# Nanobody design against a putative zinc protease domain from Berkelbacteria

The target is a putative ATP-dependent zinc protease domain-containing protein from *Candidatus* Berkelbacteria; the sequence used may be only one domain of it.

Target sequence: MKKKKKIIGVIEKIVIAGCNGKKKKVLARIDTGAALTSIDETIARKIGYLETIKEFEKRLSICEKKILKMNRAERENCFSNTPGLKKYIKINSAHGFSFRPIVNISLNINNMDIESEATIIDRSHLKYPVIIGRKDLSGFLVNIISEKI

The binder is a nanobody, numbered sequentially along the chain shown.

Starting design: DVQLVESGGGLVQPGGSLRLSCAASGRTFSRYRMGWFRQAPGKEREFVVAINRGGGTFDAVSLEGRFTISRDNAKNTVYLQINSLRPEDTAVYYCASGSSIFEVGGKLQSQYLYWGQGTLVTVSS

Folding the sequences together gives this model.
């Protein structure tokens, strides 16, 4: 039997949870232009990643002077055994570099439960604290005309 | 609304020391890299020193460690300690705030979103 894909809009009220078991209802932008789901640092702290963020920041600060010259294995050693950290990504631009921690989260979108790997970013000045990326959208069709109810 | 306001500039003699302050408001500055730049008359704005959110620092090698950045996140304030002042340190000094979290480096002006209006330091005998 073929699975029916659920229809969602470009803005959705979702439920998000992390490692502390607390659930948060938030507004999220559905972003087919983004590969990965991203969450604001404040949301990540509330769902259990405060110590993950503090330790990631500390380790980045220790490695910072040499990290751009490190190979992949050396960079992974900078962050190894960081509690709650799944992995990280390096973001390169013409103007500099950043490193984004990636953590496991649980999502409920339109009554569908999804396990996700989400980046932690800064969205403190934006309307929607969460972006849902393509990796979490495989069960959905996106109605580009529809916004949240 | 984000504001950065520098203070502490003035006239000093060569070999002296000066401490500049940058008071920040309008967002949580503890999330961001902060930096100091300077611009001498008739010259391009140049990087002096930066501090990331975790306390790691970067400085311009040509300044020989005479410039030290620190931050007090509880007061939303960044400091620049300038030691062994030389006439070539005469410039307007600008405080700047980064554009994203977990950035590394900070030597490029394009990495900074918000800027203060500057404070003048004059070093003369």
């Amino acid at each position: 039997m073929k699975k029916k894909k659920k229809i969602i809009g470009v803005i959705e009220k979702i439920v998000i949870a992390g490692c502390n078991g607390k659930k948060k209802k938030v507004l999220a932008r559905i972003d087919t232009g983004a590969a990965l789901t991203s969450i604001d640092e404040t949301i990540a702290r509330k769902i259990g990643y405060l110590e993950t963020i503090k330790e990631f920041e500390k380790r980045l600060s220790i490695c910072e002077k040499k990290i751009l010259k490190m190979n992949r294995a050396e960079r992974e050693n900078c962050f190894s055994n960081t509690p709650g950290l799944k992995k990280y990504i390096k973001i390169n631009s013409a103007h500099g570099f950043s490193f984004r921690p990636i953590v496991n989260i649980s999502l409920n979108i339109n009554n569908m439960d999804i396990e996700s790997e989400a980046t932690i970013i800064d969205r403190s000045h934006l309307k929607y604290p969460v972006i849902i990326g393509r990796k979490d959208l495989s069960g959905f069709l996106v109605n580009i005309i529809s916004e949240k109810i | 609304d984000v504001q950065l306001v520098e203070s502490g500039g003035g006239l000093v003699q060569p070999g002296g020391s000066l401490r500049l302050s940058c008071a920040a408001s309008g967002r949580t500055f503890s999330r961001y890299r902060m930096g100091w730049f300077r611009q001498a008359p008739g010259k391009e704005r140049e990087f002096v020193v930066a501090i990331n959110r975790g306390g790691g620092t970067f400085d311009a090698v040509s300044l020989e460690g005479r410039f030290t950045i620190s931050r007090d996140n509880a007061k939303n304030t960044v400091y620049l300690q300038i030691n062994s002042l030389r006439p070539e340190d005469t410039a307007v000094y600008y405080c700047a705030s980064g554009s994203s979290i977990f950035e590394v480096g900070g030597k490029l002006q394009s990495q900074y979103l918000y800027w203060g209006q500057g404070t003048l330091v004059t070093v003369s005998s």

The site has two characters. One part is acidic, with target residues D40, E41, E57, E64 and D122 exposed to the binder, and R45 as a positive charge nearby. The other is greasy, formed by F56, L60, L68, F97, F99 and P101. H95 and H125 lie in loops at the edges.

In the starting model, CDR1 and CDR2 of the binder covered much of the acidic part: R31 made salt bridges with D40, E41 and D122, and R53 with E41 and E57. In CDR3, F102 and V104 filled the greasy part and paired backbone to backbone with F99 and F97. Every structure and every binding effect described here was computed by a structure prediction model that scored the interface; nothing was measured.

## S99→R / E103→I

Both mutations were in CDR3 of the starting design. S99 had no steady contact with the target, while E103 only grazed E64, F97 and S98. Predicted affinity fell sharply, and the starting design remained the running best. The model gave no trustworthy placement for the new side chains, and the slight contacts of the old ones don't explain so large a drop.

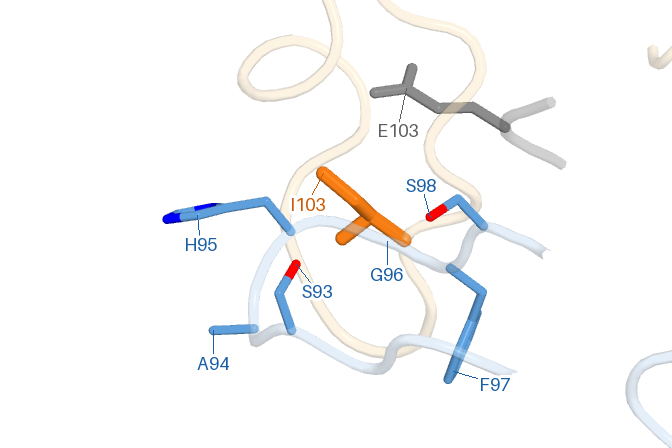
Close-up of E103→I laid onto the earlier design's pose, near target residues H95, F97 and S98, with the old side chain gray, the new one orange and the target's residues blue. Throughout, dashed lines are the polar contacts of just the one model drawn; some don't hold up in repeat predictions, and the text doesn't count them.

## R31→F / G55→R

R31, in CDR1, made salt bridges with the target's D40, E41 and D122 and a hydrogen bond to T42, despite the like charge of R45 nearby. G55, in CDR2, made only slight contact with S61. This design was expected to be a much weaker binder, so the starting design stayed in place. Its pose was too uncertain to read new contacts from. Phenylalanine carries no charge to pair with three acids, which is a likely part of the loss, though the arginine added at 55 may also have contributed.

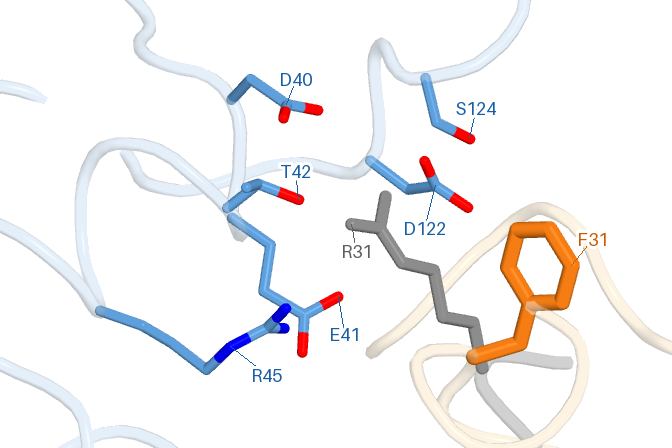
Close-up of R31→F beside target residues D40, E41, T42, R45 and D122.

## G55→S / F58→L

Both mutations fell in CDR2. G55 lightly touched the target's S61, and F58 lay against E64 and K65. Computed binding went down, though less drastically than in the designs before it, and the running best was unchanged. No reliable contacts could be assigned to S55 or L58. Leucine is smaller than phenylalanine and lacks its aromatic ring, so it may have covered E64 and K65 less well.

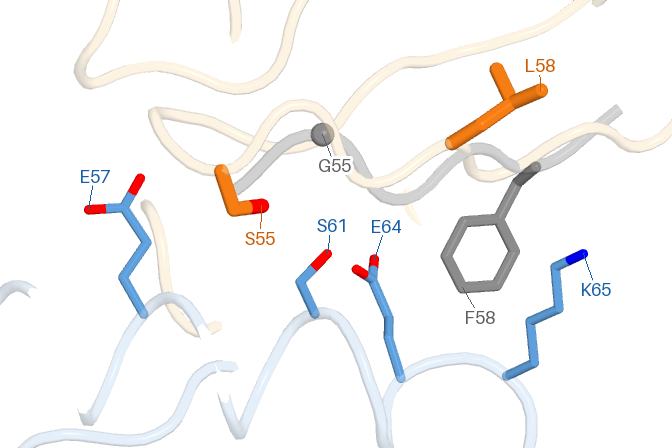
Close-up of G55→S and F58→L laid onto the earlier design's pose, near target residues E57, S61, E64 and K65.

## R31→N / F102→E

R31 was again the residue bridging D40, E41 and D122. F102, in CDR3, sat against the target's F56, E57 and P101, and its backbone paired with that of F99. Together the mutations were predicted to weaken binding severely, and the starting design was kept. The interface could not be modelled with confidence. Asparagine is polar but uncharged, and glutamate brings a negative charge to a greasy patch that also holds E57; either change could plausibly have hurt.

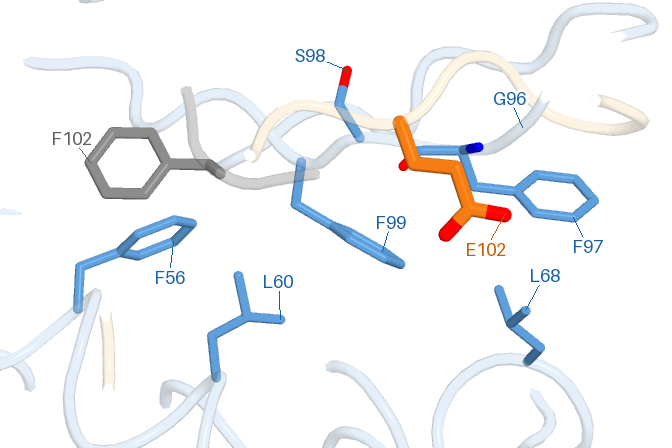
Close-up of F102→E laid onto the earlier design's pose, among target residues F56, L60, F97 and F99.

## R31→Y / T57→I

This design replaced the same CDR1 arginine with tyrosine, and also changed T57 in CDR2, which had only brushed K65. Predicted affinity dropped by a large margin, leaving the starting design as the running best. Where the new side chains would settle remained unclear. Tyrosine can form hydrogen bonds but cannot supply the positive charge that faced the acids, the probable weakness at this position.

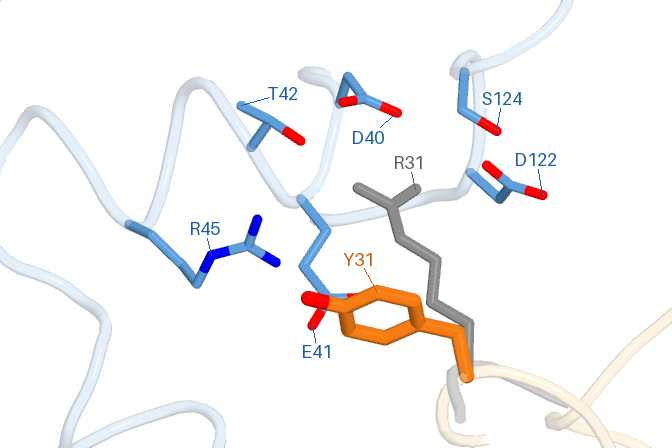
Close-up of R31→Y laid onto the earlier design's pose, beside target residues D40, E41, T42, R45 and D122.

## I101→L / E103→K

I101, in CDR3, packed against the target's E41, I121 and D122. E103, two residues along, had slight contact with E64, F97 and S98. The pair was expected to make a far weaker binder, and the running best did not change. There was no dependable pose to compare. Leucine is about as large and greasy as isoleucine, and lysine might have been expected to suit nearby E64, so the contacts leave this result unexplained.

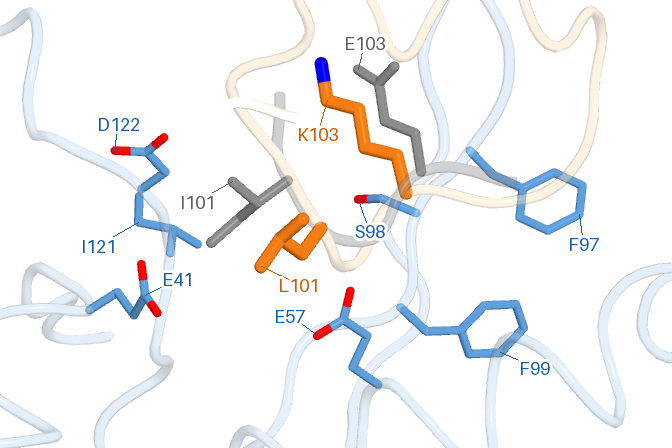
Close-up of I101→L and E103→K near target residues E41, F97, S98, I121 and D122.

## N52→D / F102→D

N52, in CDR2, hydrogen-bonded to the target's E64 and packed on it. F102 filled its place beside F56, E57 and P101. Computed binding went down steeply with both replaced by aspartate, and the starting design was retained. The model did not settle on a clear arrangement. Aspartate at 52 would put a negative charge near E64, and aspartate at 102 would put one in greasy surroundings, so both offer a plausible cause.

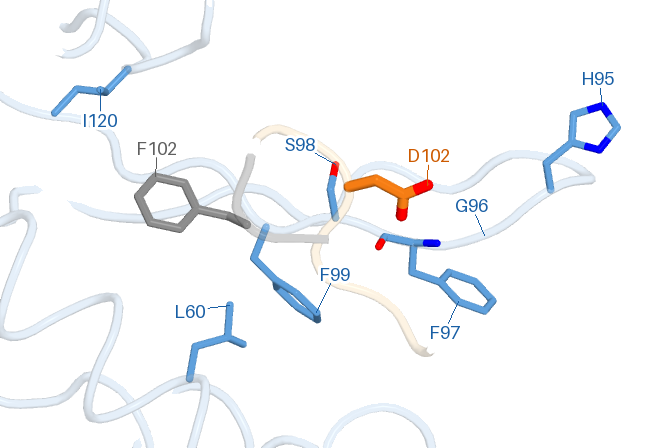
Close-up of F102→D laid onto the earlier design's pose, near target residues L60, F97, F99 and I120.

## N52→L / R53→I

These CDR2 neighbors both faced acids: N52 bonded to E64, while R53 formed salt bridges with E41 and E57 and packed on E57. Replacing them with greasy residues was predicted to weaken binding greatly, and the running best stood. The new contacts could not be resolved. The likely reason is that neither leucine nor isoleucine can form the polar and charged interactions that had been lost.

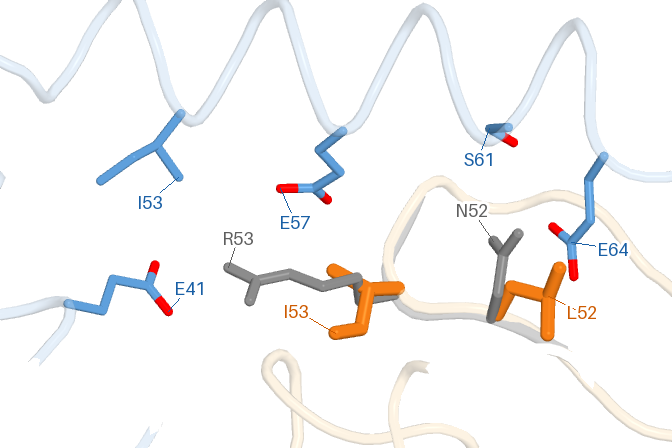
Close-up of N52→L and R53→I laid onto the earlier design's pose, near target residues E41, E57, S61 and E64.

## F102→W / V104→Y

Here the greasy character of CDR3 was largely kept but its size increased. F102 packed on the target's F56, E57 and P101, and V104 on L60, E64, L68, F97 and F99; both also paired through their backbones with the target strand. Predicted affinity fell heavily, so the starting design carried on. No convincing pose emerged for either aromatic residue. Both are larger than what they replaced, and the pocket may not have had room for them.

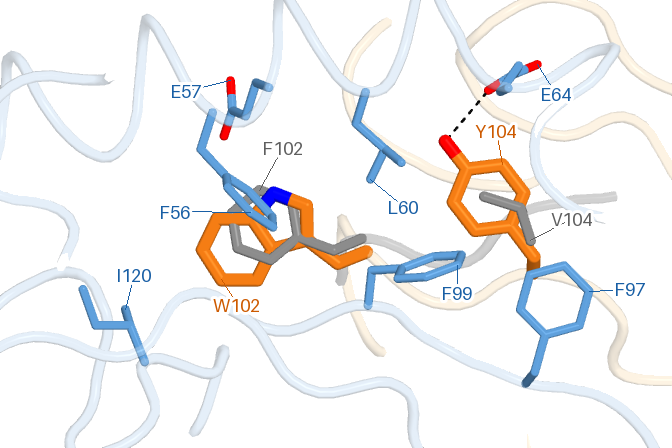
Close-up of F102→W and V104→Y among target residues F56, L60, E64, F97 and F99.

## G56→N / L108→I

G56, in CDR2, formed a backbone hydrogen bond to the target's S61. L108, in CDR3, had no steady contact. The design was expected to bind much less well, and the running best stayed the same. Its placement on the target was not reliable. Glycine has no side chain, so asparagine may have crowded a tight spot, but L108→I was not tested separately.

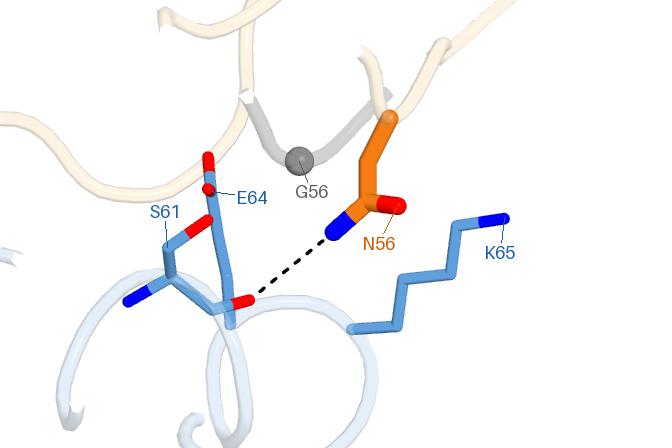
Close-up of G56→N near target residues S61, E64 and K65.

## R53→V / Q111→Y

R53 bridged the target's E41 and E57, while Q111, in CDR3, packed on H95. Both changed together, and computed binding went down by a wide margin; the starting design was kept. The prediction was too unsure to show what V53 or Y111 touched. Valine, like isoleucine earlier, has no charge to offer the two acids, which probably contributed.

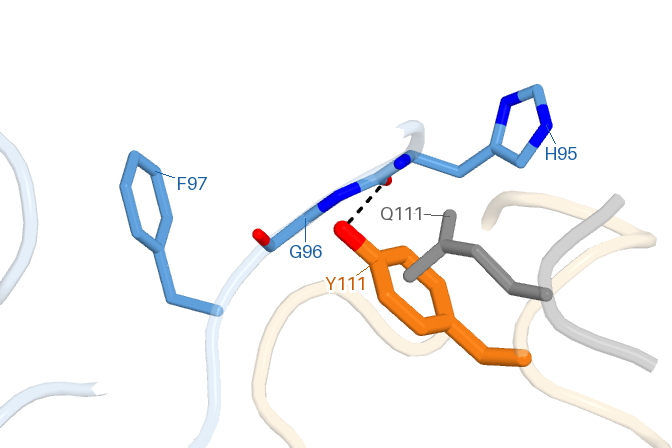
Close-up of Q111→Y near target residues H95, G96 and F97.

## I101→S / L108→N

I101 packed on the target's E41, I121 and D122, and L108 again had no steady contact. Predicted affinity rose strongly, and this design became the running best. S101 made only light contact with the same three residues, and N108 still touched nothing steadily. Elsewhere, T28 gained a hydrogen bond to S124, and R31 now packed on D122. A small polar residue may sit more comfortably than isoleucine between two acids, though the share owed to N108 is unknown.

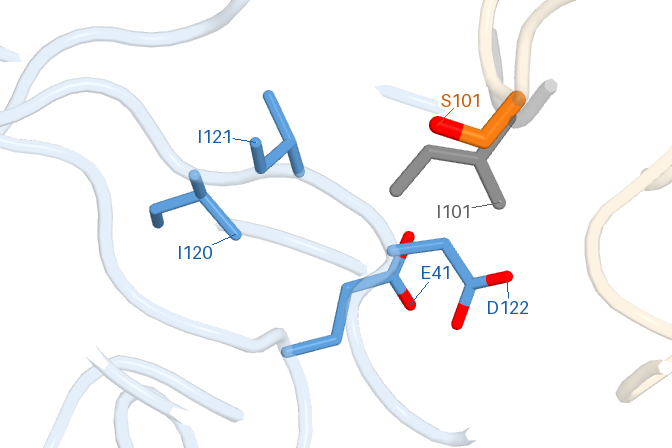
Close-up of I101→S near target residues E41, I120, I121 and D122.

## G56→H / L113→F

In the new running best, G56 made slight contact with the target's S61, and L113, in CDR3, with H95. Changing both was predicted to weaken binding drastically, so neither mutation was carried forward. The new side chains had no dependable positions. Histidine, like asparagine before it, adds bulk where glycine had none, which may again have been poorly tolerated.

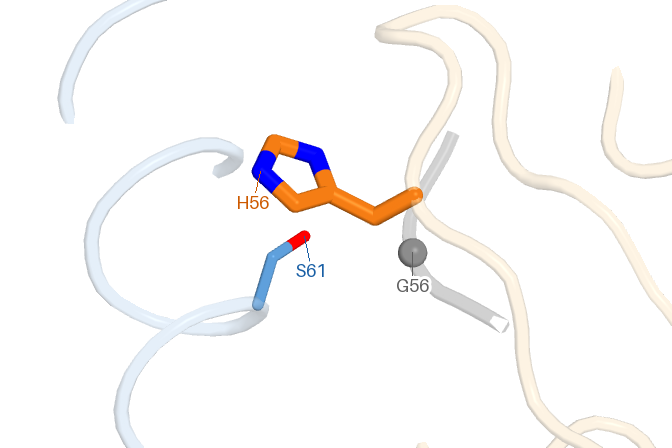
Close-up of G56→H near target residue S61.

## T28→Y / S99→Y

T28, in CDR1, hydrogen-bonded to the target's S124, and S99 now packed on H95. With tyrosine at both positions, the design was expected to be a weaker binder, and the running best was unchanged. Y28 packed on S124 without the hydrogen bond, Y99 still packed on H95, and S101 gained a hydrogen bond to E41. The bond lost at S124 may have mattered, but the contacts alone don't settle the question.

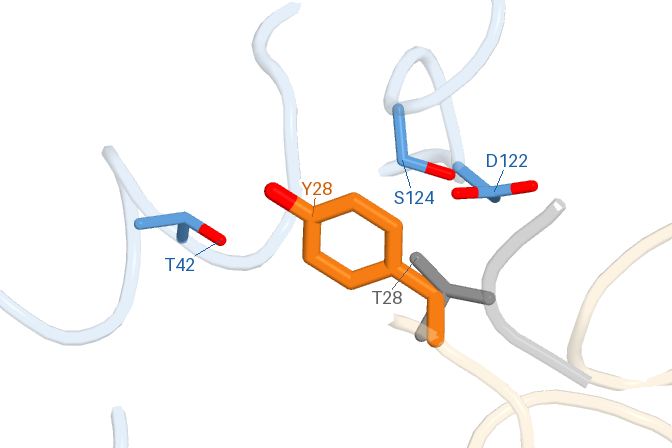
Close-up of T28→Y near target residues T42, D122 and S124.

## T28→N / S110→D

T28 was changed again, this time together with S110, whose backbone formed a hydrogen bond to the target's H95. Computed binding went down sharply, and the running best held. N28 had no steady contact, while D110 packed on H95. S101 gained a bond to E41, but N52 lost one to S61. The missing contact at 28 may explain part of the fall; its size remains unclear.

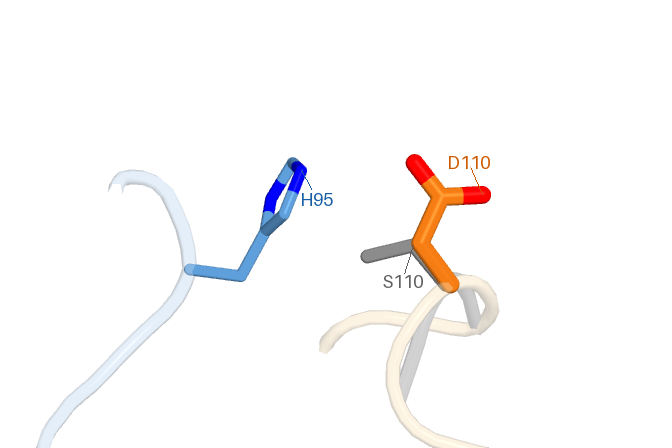
Close-up of S110→D near target residue H95, with the old binder laid onto the new pose.

## G26→S / G54→I

G26, in CDR1, barely met the target's H125. G54, in CDR2, formed a backbone hydrogen bond to E57. The pair was predicted to strengthen binding, and it became the running best. S26 still only grazed H125, whereas I54 packed on E57, K58 and S61. Y32 gained hydrogen bonds to S124 and H125, and T28 now packed on S124, while F102 and V104 gave up some packing. The side chain added at 54 probably helped by covering more of the target, but G26→S was not isolated.

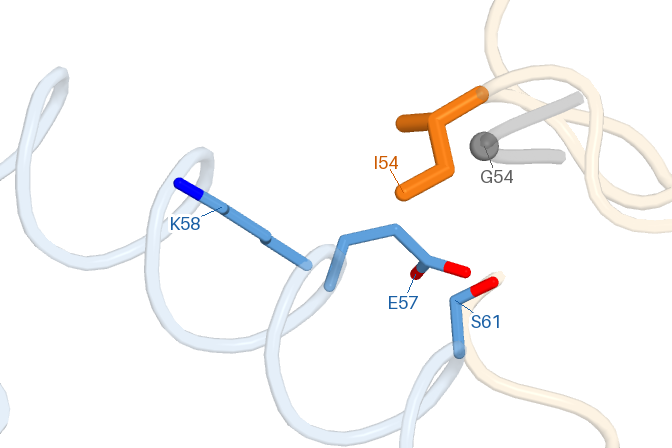
Close-up of G54→I near target residues E57, K58 and S61.

## S101→L / E103→I

S101 now hydrogen-bonded to the target's E41 and to the backbone of D122. E103 lightly touched F97 and S98. Computed binding went down, and the running best was kept. L101 packed on E41, I121 and D122, and I103 made only slight contacts. F58, S99 and F102 gained interactions, but T28 lost its contacts with S124 and R31 its salt bridge with D40. A likely reason is that leucine could not replace the hydrogen bonds of serine.

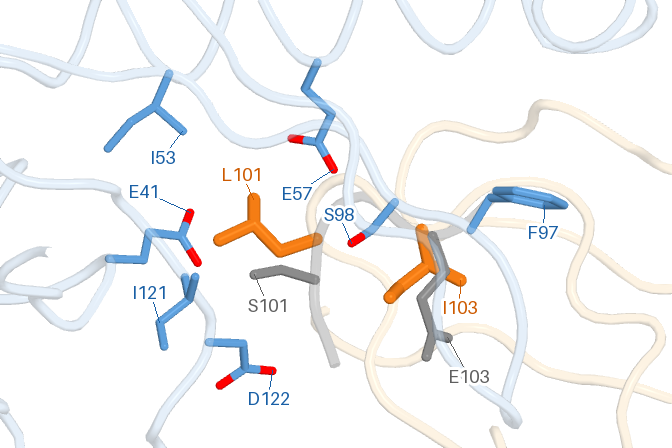
Close-up of S101→L and E103→I near target residues E41, F97, S98, I121 and D122.

## The final design

The overall best was the design carrying G26→S, G54→I, I101→S and L108→N. It was predicted to bind far more strongly than the starting design, with moderate confidence in the modelled interface.

Final design: DVQLVESGGGLVQPGGSLRLSCAASSRTFSRYRMGWFRQAPGKEREFVVAINRIGGTFDAVSLEGRFTISRDNAKNTVYLQINSLRPEDTAVYYCASGSSSFEVGGKNQSQYLYWGQGTLVTVSS

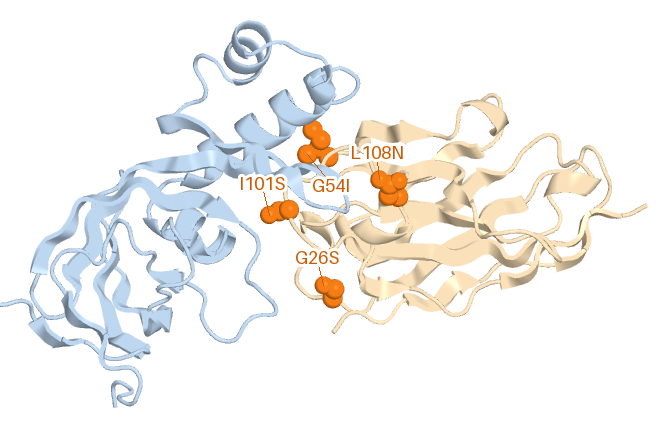
The whole final complex, with the target pale blue, the binder pale orange and the side chains that differ from the starting design shown as orange spheres.

## What this target wants from a binder

The predictions favor positive charge opposite the target's acids. At 31, arginine faced D40, E41 and D122, and phenylalanine, asparagine and tyrosine each came with a large loss. At 53, arginine faced E41, and isoleucine and valine fared no better. Every one of these designs carried a second mutation, so the evidence is consistent rather than conclusive. N52 is also best kept, since its polar side chain reached S61 and E64.

The greasy part favors phenylalanine at 102 and valine at 104. Acidic residues at 102 did badly, as did tryptophan, though that last design also changed V104 to tyrosine. Greasy side chains of the original size look safest here.

Position 101, between E41 and D122, favors small, polar serine over isoleucine or leucine. Position 54 favors a greasy side chain that can cover E57, K58 and S61. Close by, 56 is best left as glycine, and neither serine nor arginine at 55 came with a gain. Threonine at 28 suits S124 better than tyrosine or asparagine did.

What to avoid, then, is uncharged residues at 31 or 53, negative charge at 52 or 102, and added bulk at 56. The roles of S26 and N108 remain open, because neither was tested alone. Y32 and R33, which reached D122, S124, H125 and E64 in the final model, were never varied; keeping them is a sensible default, not a tested lesson.